Student: How does a binder grip a site where greasy side chains lie among acidic ones that prefer water? The target is a MIP18 family-like domain-containing protein from Nautiliaceae.

Target sequence: MDFFKIIQTIESVQHPAIATSLVNLGILQDIDFEDNTVKATFVWPFANIPIKDQLINSVKAPLENMGLNFEYDERIMDEAEREKFLELEKKYWKGGPAACGA

Starting minibinder: SPPLTASQEFRAFYRFMREAGGEAEARGIRAFRRGEPVDDILREVRRDFKRKARLRPDLFASEAAIDEAAAFVLEQVREVLAAQ

Modelled complex:
């Protein structure tokens, strides 16, 4: 299996509202590969993320299109992780007029 | 001793890409803030990445594989610079 293609696929997945990758945001961590299976952890900044299914599918679909299995765990960000996420969200926010600090 | 597992090989490769890519992005941002032209920054980043990758024949079996990985790093740097 071409490890680079797996990494390229995962690193290319961007958040729909934040102009950077899920990996850079800390939402996707602990990435591993063995036995035709990509394993990862979704680390949510909050308990109530209305787009969880969309985010999971944004990773799962391209990996499955490559013929790979995808398995994942979930947890909630700790304080340090959340602080970094919020900083990146503010910096890379795609949406709207400068409502969040323009 | 036994050969590395696919998981161990994958994690070693991923660690290299995260480290080299992160370094490239950090250097690119600093050069951009100093006013260096984007094309010059990307040329330097590509050269530096390929030099590092050539030192890892265990991770890159060919120059073509190195070129492909370098192109990905450059695109990531380009995106980061556009967000500045």
């Amino acid at each position: 299996m071409d490890f680079f293609k797996i990494i390229q696929t995962i690193e290319s997945v961007q958040h729909p509202a934040i102009a950077t990758s899920l990996v850079n945001l800390g939402i996707l961590q602990d990435i591993d590969f063995e036995d035709n299976t990509v394993k990862a952890t979704f680390v949510w900044p909050f308990a109530n993320i209305p787009i969880k299914d969309q985010l999971i599918n944004s990773v799962k679909a391209p990996l499955e299109n490559m013929g790979l299995n995808f398995e994942y765990d979930e947890r909630i960000m700790d304080e340090a992780e959340r602080e970094k996420f919020l900083e990146l969200e503010k910096k890379y926010w795609k949406g709207g007029p400068a409502a969040c600090g323009a | 001793s036994p050969p590395l597992t696919a998981s161990q090989e994958f994690r070693a490769f991923y660690r290299f890409m995260r480290e080299a890519g992160g370094e490239a992005e950090a250097r690119g941002i600093r050069a951009f803030r100093r006013g260096e032209p984007v094309d010059d920054i990307l040329r330097e980043v590509r050269r530096d990445f390929k030099r590092k990758a050539r030192l890892r024949p265990d991770l890159f079996a060919s120059e073509a594989a190195i070129d492909e990985a370098a192109a990905f790093v450059l695109e990531q740097v380009r995106e980061v610079l556009a967000a500045q």

Tutor: All the structures and binding effects we discuss are predictions, not measurements. The binder's first helix lays Phe10, Phe13 and Tyr14 across a patch including target Phe3, Phe4 and Ile7, and its third helix adds Glu68 and Phe72. We compare each mutant with the working design, the best so far.

Student: Binder Arg11 forms a salt bridge with target Asp32, and Phe72 touches target Phe4 and Gln8. Arg11 to Asp with Phe72 to Leu: keep or toss?

Tutor: Toss; predicted binding is far worse. No reliable bound arrangement emerges. An acid could repel target Asp32, and leucine may cover less surface, but the effects can't be separated.

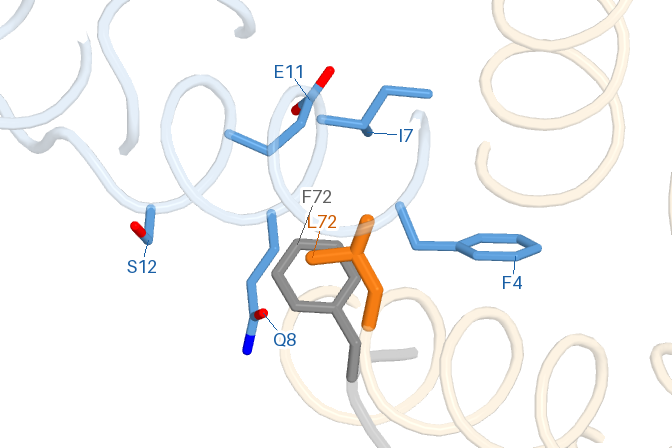
Binder Phe72 (gray) to Leu (orange), with nearby target residues, including Phe4, Gln8 and Glu11, in blue. Here and below, any dashes link polar atoms that lie close in one sampled model; the text goes by what most predictions agree on, which may be fewer bonds.

Student: What is expected from Phe13 to Val with Ala83 to His? Phe13 rests on target Phe3, Phe4 and Ile7, while Ala83, in the third helix, has no steady partner.

Tutor: Binding is predicted to improve, and both substitutions enter the working design. Valine touches the same residues, and histidine reaches target Ala19 and Tyr92. That foothold may explain the gain, but this pair alone can't establish it.

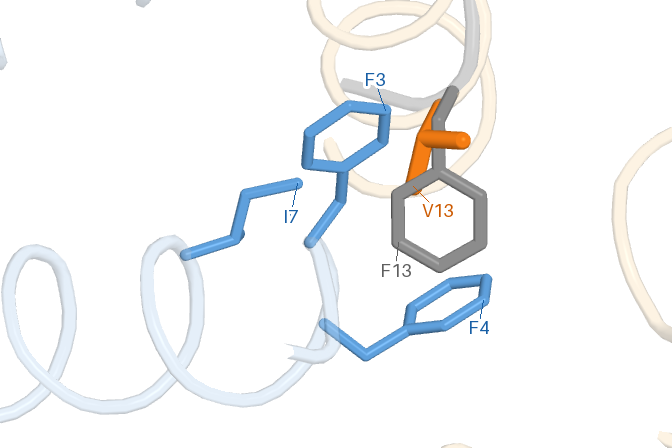
Binder Phe13 to Val, beside target Phe3, Phe4 and Ile7.

Student: Should I order Phe72 to Tyr with His83 to Ala? Phe72 now lies against target Gln8 and Glu11, and His83 holds its new foothold.

Tutor: No; predicted binding drops sharply. Tyrosine keeps only target Gln8, and alanine makes no lasting contact. The lost foothold, the added hydroxyl, or both could be responsible.

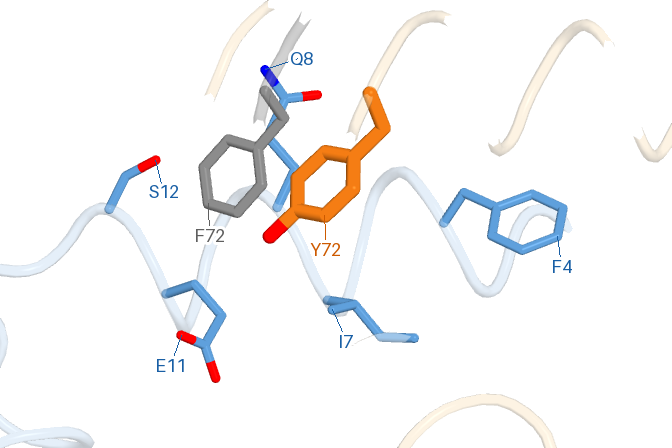
Binder Phe72 to Tyr, near target Phe4, Gln8 and Glu11.

Student: Binder Glu9, in the first helix, leans on target Phe3, and Glu79, in the third, grazes target Gln14 and Ala19. Glu9 to Asp with Glu79 to Asp: keep or toss?

Tutor: Toss; modelled binding is much weaker. Asp9 still meets target Phe3, while Asp79 has no stable contact. Shorter reach or aspartate's poorer fit in helices may matter; the contacts hardly explain so large a loss.

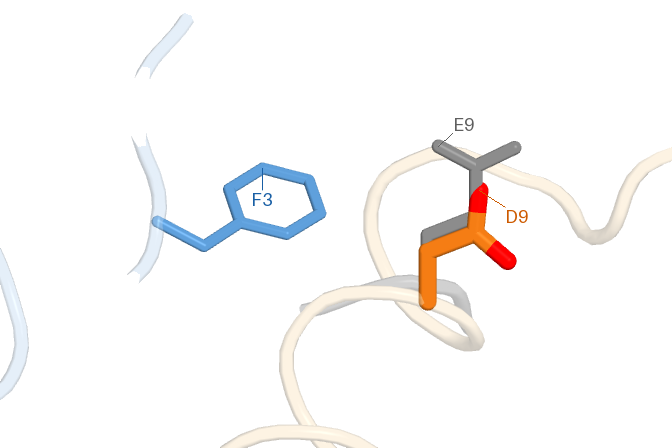
Binder Glu9 to Asp, beside target Phe3.

Student: How should Phe10 to Tyr compare? That ring nestles among target Phe3, Ile6, Ile7, Ile31, Asp32 and Phe33.

Tutor: Binding is expected to be severely impaired, and the complex can't be modelled with confidence. Only a hydroxyl is added, suggesting that this largely nonpolar pocket lacks room or a partner for it.

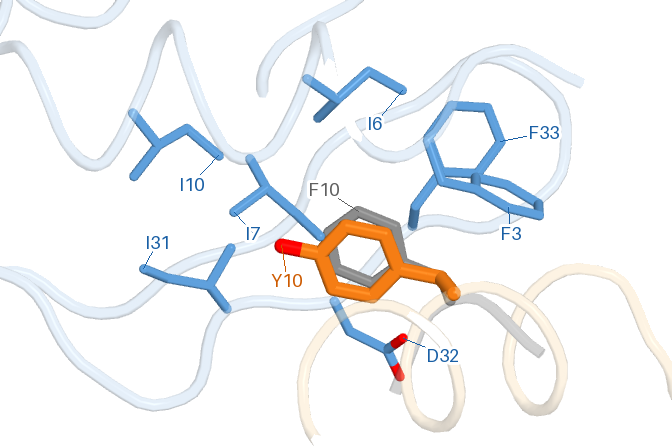
Binder Phe10 to Tyr, among target Phe3, Ile6, Ile7, Ile31 and Phe33.

Student: Should I order Ala6 to Glu with Leu74 to Val? Ala6, in the first helix, brushes target Phe3 and Phe33; Leu74, in the third, has no regular target contact.

Tutor: Yes; predicted binding improves, and both are carried forward. Glu6 lies along target Phe3, Phe33 and Glu34 and hydrogen-bonds to the backbone of target Asp35. Val74 stays outside the interface, making glutamate the likelier contributor, though it isn't tested alone.

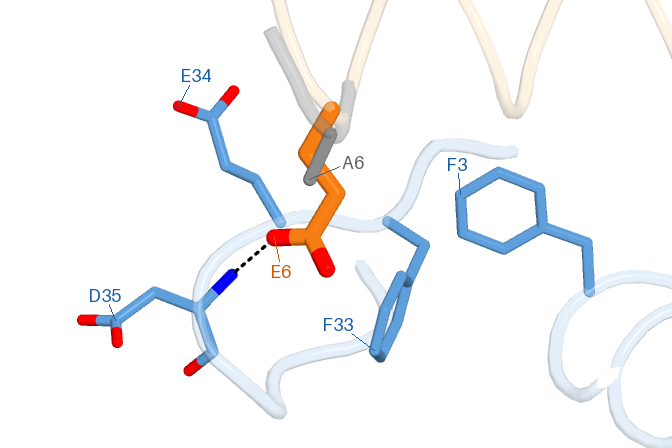
Binder Ala6 to Glu, beside target Phe3, Phe33, Glu34 and Asp35.

Student: Keep or toss Glu9 to Asn with Phe72 to Tyr? Glu9 touches target Phe3; Phe72 covers target Phe4, Gln8 and Glu11.

Tutor: Toss; computed binding worsens. Asparagine retains target Phe3, but tyrosine keeps only target Gln8, and binder His83 leaves target Tyr92. The third helix may sit less well, though either substitution could contribute.

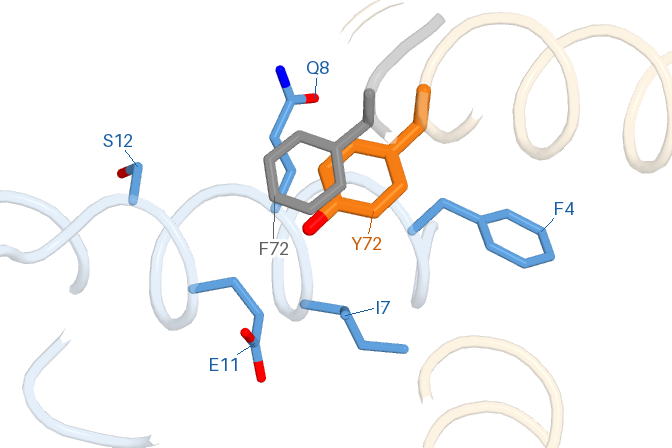
Binder Phe72 to Tyr, facing target Phe4, Gln8 and Glu11.

Student: What is the outlook for Glu9 to Trp alone, at that same contact with target Phe3?

Tutor: Predicted binding is impaired. Tryptophan still touches only target Phe3, so its bulk apparently buys nothing while sacrificing a well-solvated, helix-friendly residue.

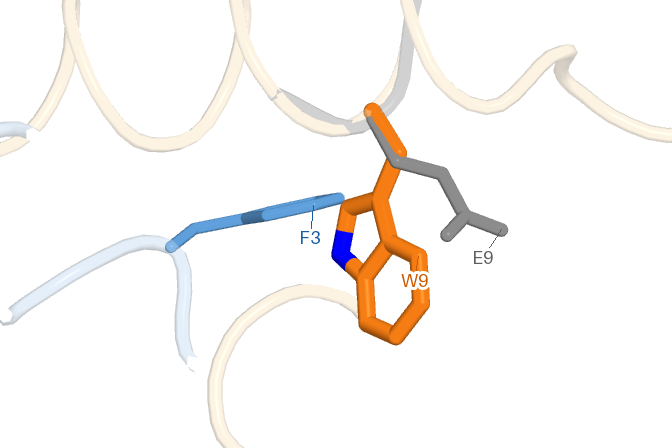
Binder Glu9 to Trp, beside target Phe3.

Student: Would you order Val13 to Phe? The valine currently touches only target Ile7.

Tutor: Yes; predicted binding improves, so Phe13 rejoins the working design. Its ring spans target Phe3, Phe4 and Ile7, probably burying more greasy surface. This suggests the earlier gain comes from binder His83 rather than valine.

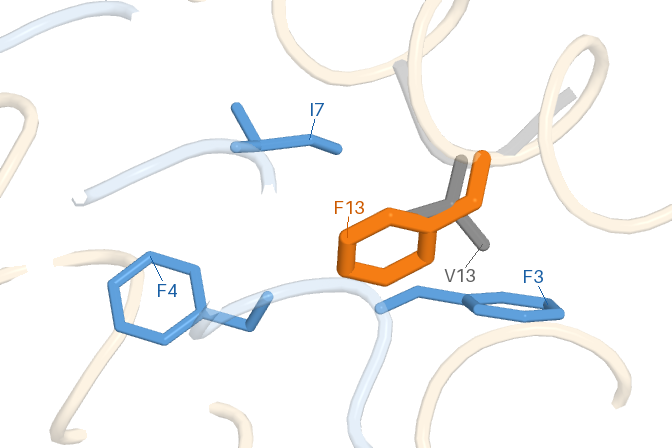
Binder Val13 to Phe, against target Phe3, Phe4 and Ile7.

Student: Phe10 to Leu replaces the ring in the pocket between target Ile7, Ile31 and Phe33. Keep or toss?

Tutor: Toss; modelled binding falls steeply. Leucine misses target Ile31 and Asp32, and binder Glu6 loses its hydrogen bond, although Ser7 and Arg11 gain bonds to the target backbone. Being hydrophobic seems insufficient without the ring's shape.

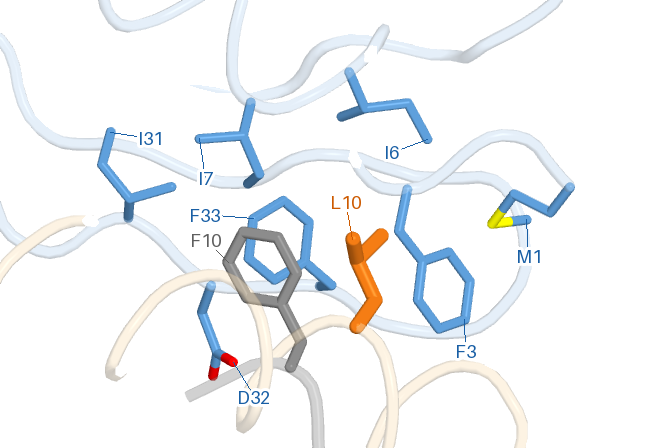
Binder Phe10 to Leu, among target Phe3, Ile7, Ile31, Asp32 and Phe33.

Student: What is expected of Glu6 to Tyr with Ala69 to Leu? Glu6 hydrogen-bonds to the backbone of target Asp35, and Ala69, in the third helix, touches target Phe4.

Tutor: Binding is expected to be far worse. Tyrosine touches only target Phe3. Leucine keeps target Phe4, but binder Met17 leaves that ring and Glu68 loses its salt bridge to target Lys5. Both crowding and the missing hydrogen bond are plausible causes.

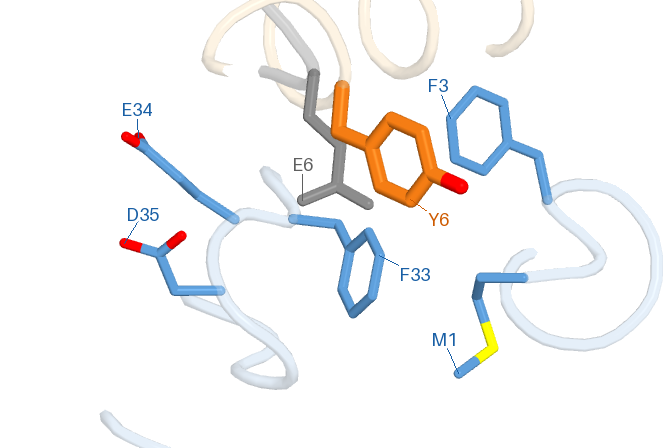
Binder Glu6 to Tyr, near target Phe3, Phe33, Glu34 and Asp35.

Student: At those same contacts, should I order Glu6 to Ile with Ala69 to Tyr?

Tutor: No; predicted binding drops. Isoleucine preserves the packing, but its side chain can't hydrogen-bond. Tyrosine touches target Phe4, and the same binder Met17 and Glu68 contacts vanish, hinting that bulk at position 69 displaces its neighbors.

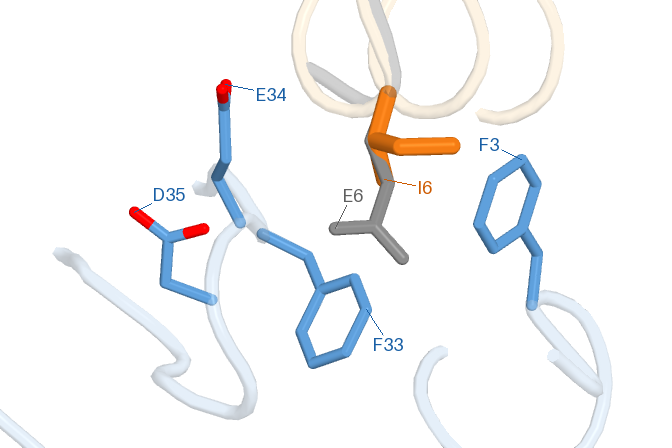
Binder Glu6 to Ile, near target Phe3, Phe33, Glu34 and Asp35.

Student: Binder Phe13 spans target Phe3, Phe4 and Ile7, and His83 touches target Tyr92. Phe13 to Lys with His83 to Ala: keep or toss?

Tutor: Toss; computed binding worsens. Lysine keeps both target phenylalanines but misses Ile7, and alanine loses target Tyr92. A charge probably suits this patch poorly, though its share is uncertain.

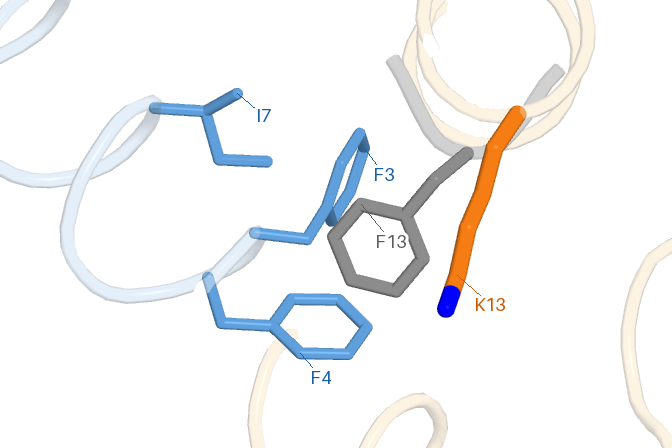
Binder Phe13 to Lys, beside target Phe3, Phe4 and Ile7.

Student: How should Tyr14 to Val with Phe72 to Lys fare? Tyr14 touches target Ile7 and Ile31 and hydrogen-bonds to Glu11; Phe72 covers target Phe4, Gln8 and Glu11.

Tutor: Binding is predicted to be greatly impaired. Valine retains only target Ile7, and lysine only target Phe4. The salt bridges to target Glu11 and Lys5 also disappear. Removing both rings may unseat both helices.

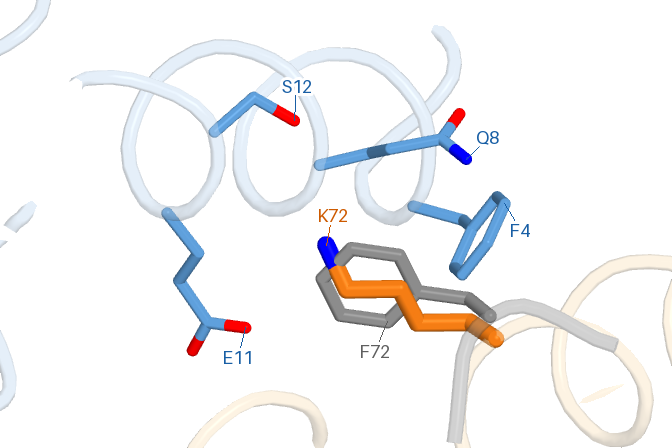
Binder Phe72 to Lys, near target Phe4, Gln8 and Glu11.

Student: Is Ser7 to Ala with Phe13 to Ser one to order? Ser7 hydrogen-bonds to target Asp32, and Phe13 covers the greasy patch.

Tutor: No; modelled binding weakens. Alanine merely skims target Asp32 and Phe33, and Ser13 reaches only target Phe4. Binder Leu59 and Phe60 also meet that ring, apparently without compensating for the lost bond and coverage.

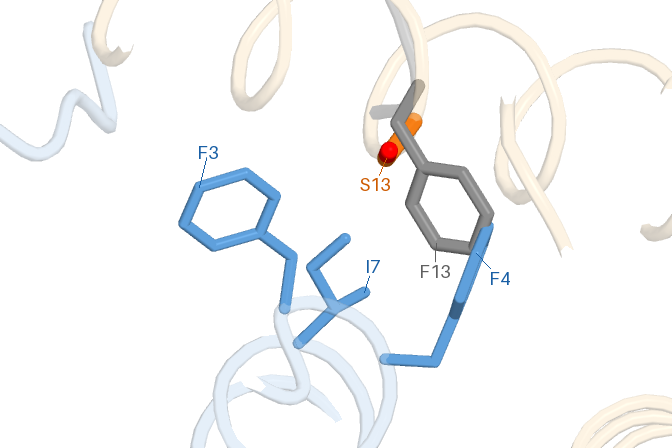
Binder Phe13 to Ser, beside target Phe3, Phe4 and Ile7.

Student: And Phe13 to Tyr alone, on that patch: keep or toss?

Tutor: Either; predicted binding is about the same, so Phe13 stays. Tyrosine covers target Phe3, Phe4 and Ile7, although binder Met17 leaves target Phe4. Presumably this position has room for a hydroxyl.

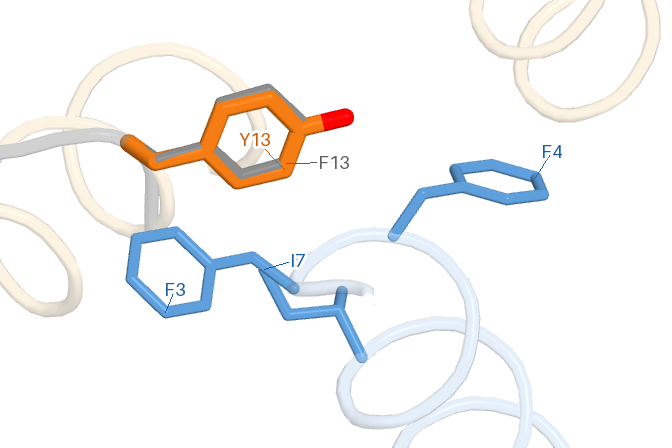
Binder Phe13 to Tyr, against target Phe3, Phe4 and Ile7.

Student: What is the forecast for Glu6 to Leu with Phe72 to Tyr? Glu6 reaches the backbone of target Asp35; Phe72 meets target Phe4, Gln8 and Glu11.

Tutor: Predicted binding is much worse. Leucine keeps only target Phe3 and Phe33. Tyrosine hydrogen-bonds to target Glu11, but binder Tyr14 stops packing against that residue. A new bond apparently needn't offset losses nearby.

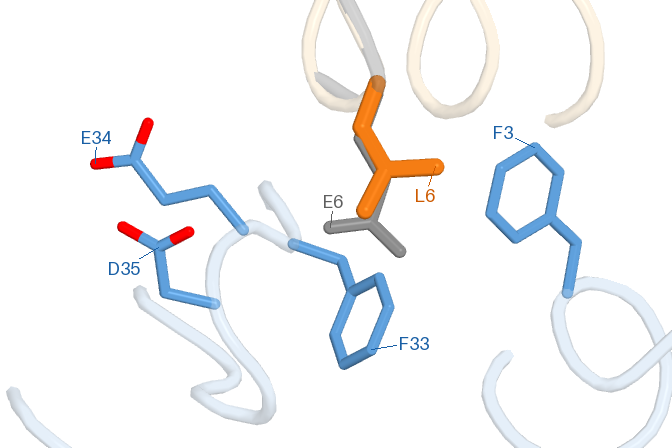
Binder Glu6 to Leu, near target Phe3, Phe33, Glu34 and Asp35.

Student: Would you order Phe10 to Tyr in the present working design, where the ring fills the same pocket?

Tutor: No; predicted binding is again far worse. This time tyrosine keeps the pocket contacts, but binder Tyr14 loses its hold on target Glu11. Burying the hydroxyl may be costly and disturb that neighbor.

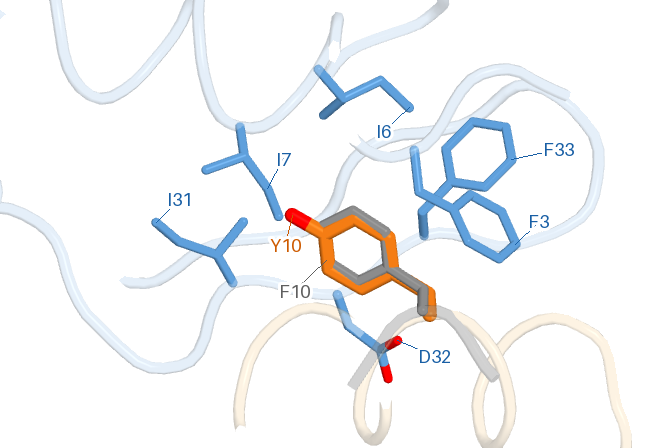
Binder Phe10 to Tyr, among target Phe3, Ile6, Ile7, Ile31 and Phe33.

Student: Glu6 to Trp with Phe13 to Ile replaces the partner of target Asp35 and the ring over target Phe3, Phe4 and Ile7. Keep or toss?

Tutor: Toss; computed binding worsens greatly. Tryptophan touches only target Phe3, and isoleucine misses target Phe4. Both losses plausibly contribute.

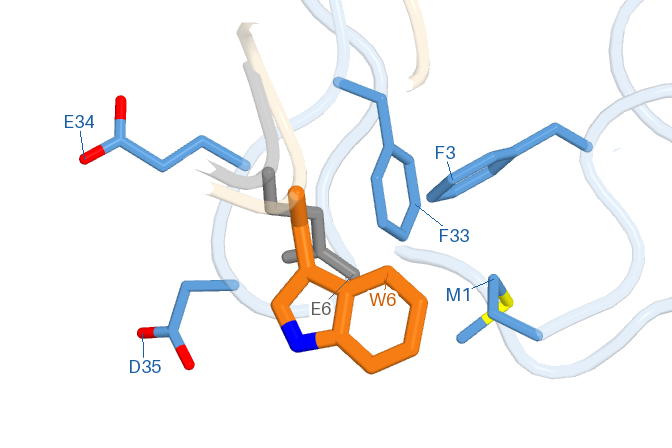
Binder Glu6 to Trp, near target Phe3, Phe33, Glu34 and Asp35.

Student: Which design comes out best?

Tutor: The one carrying Ala6 to Glu, Leu74 to Val and Ala83 to His. Its predicted binding is far better than the start's, with a confidently modelled interface.

Final sequence: SPPLTESQEFRAFYRFMREAGGEAEARGIRAFRRGEPVDDILREVRRDFKRKARLRPDLFASEAAIDEAAAFVVEQVREVLAHQ

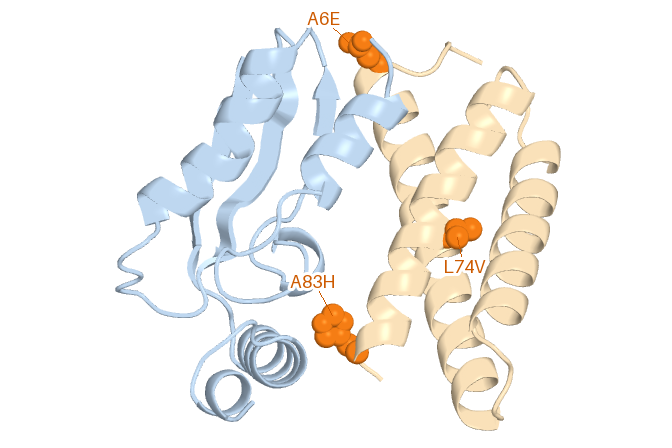
The final complex, with the target pale blue, the binder pale orange, and side chains that differ from the start as orange spheres.

Student: So what does this target want from a binder?

Tutor: The predictions favor an aromatic center with polar edges. Binder position 10 wants phenylalanine over tyrosine or leucine, while position 13 accepts phenylalanine or tyrosine. Paired substitutions give less direct support for Tyr14, Phe72, a small Ala69, Glu6 reaching the target backbone, and His83 against target Tyr92. Around them, binder Ser7 and Arg11 engage target Asp32, Arg18 pairs with target Glu11, and Glu68 with target Lys5.

The predictions disfavor mutants that put an acid opposite target Asp32, swap binder Glu6 for a greasy side chain, enlarge position 69, place tyrosine at 72, or shorten or enlarge Glu9.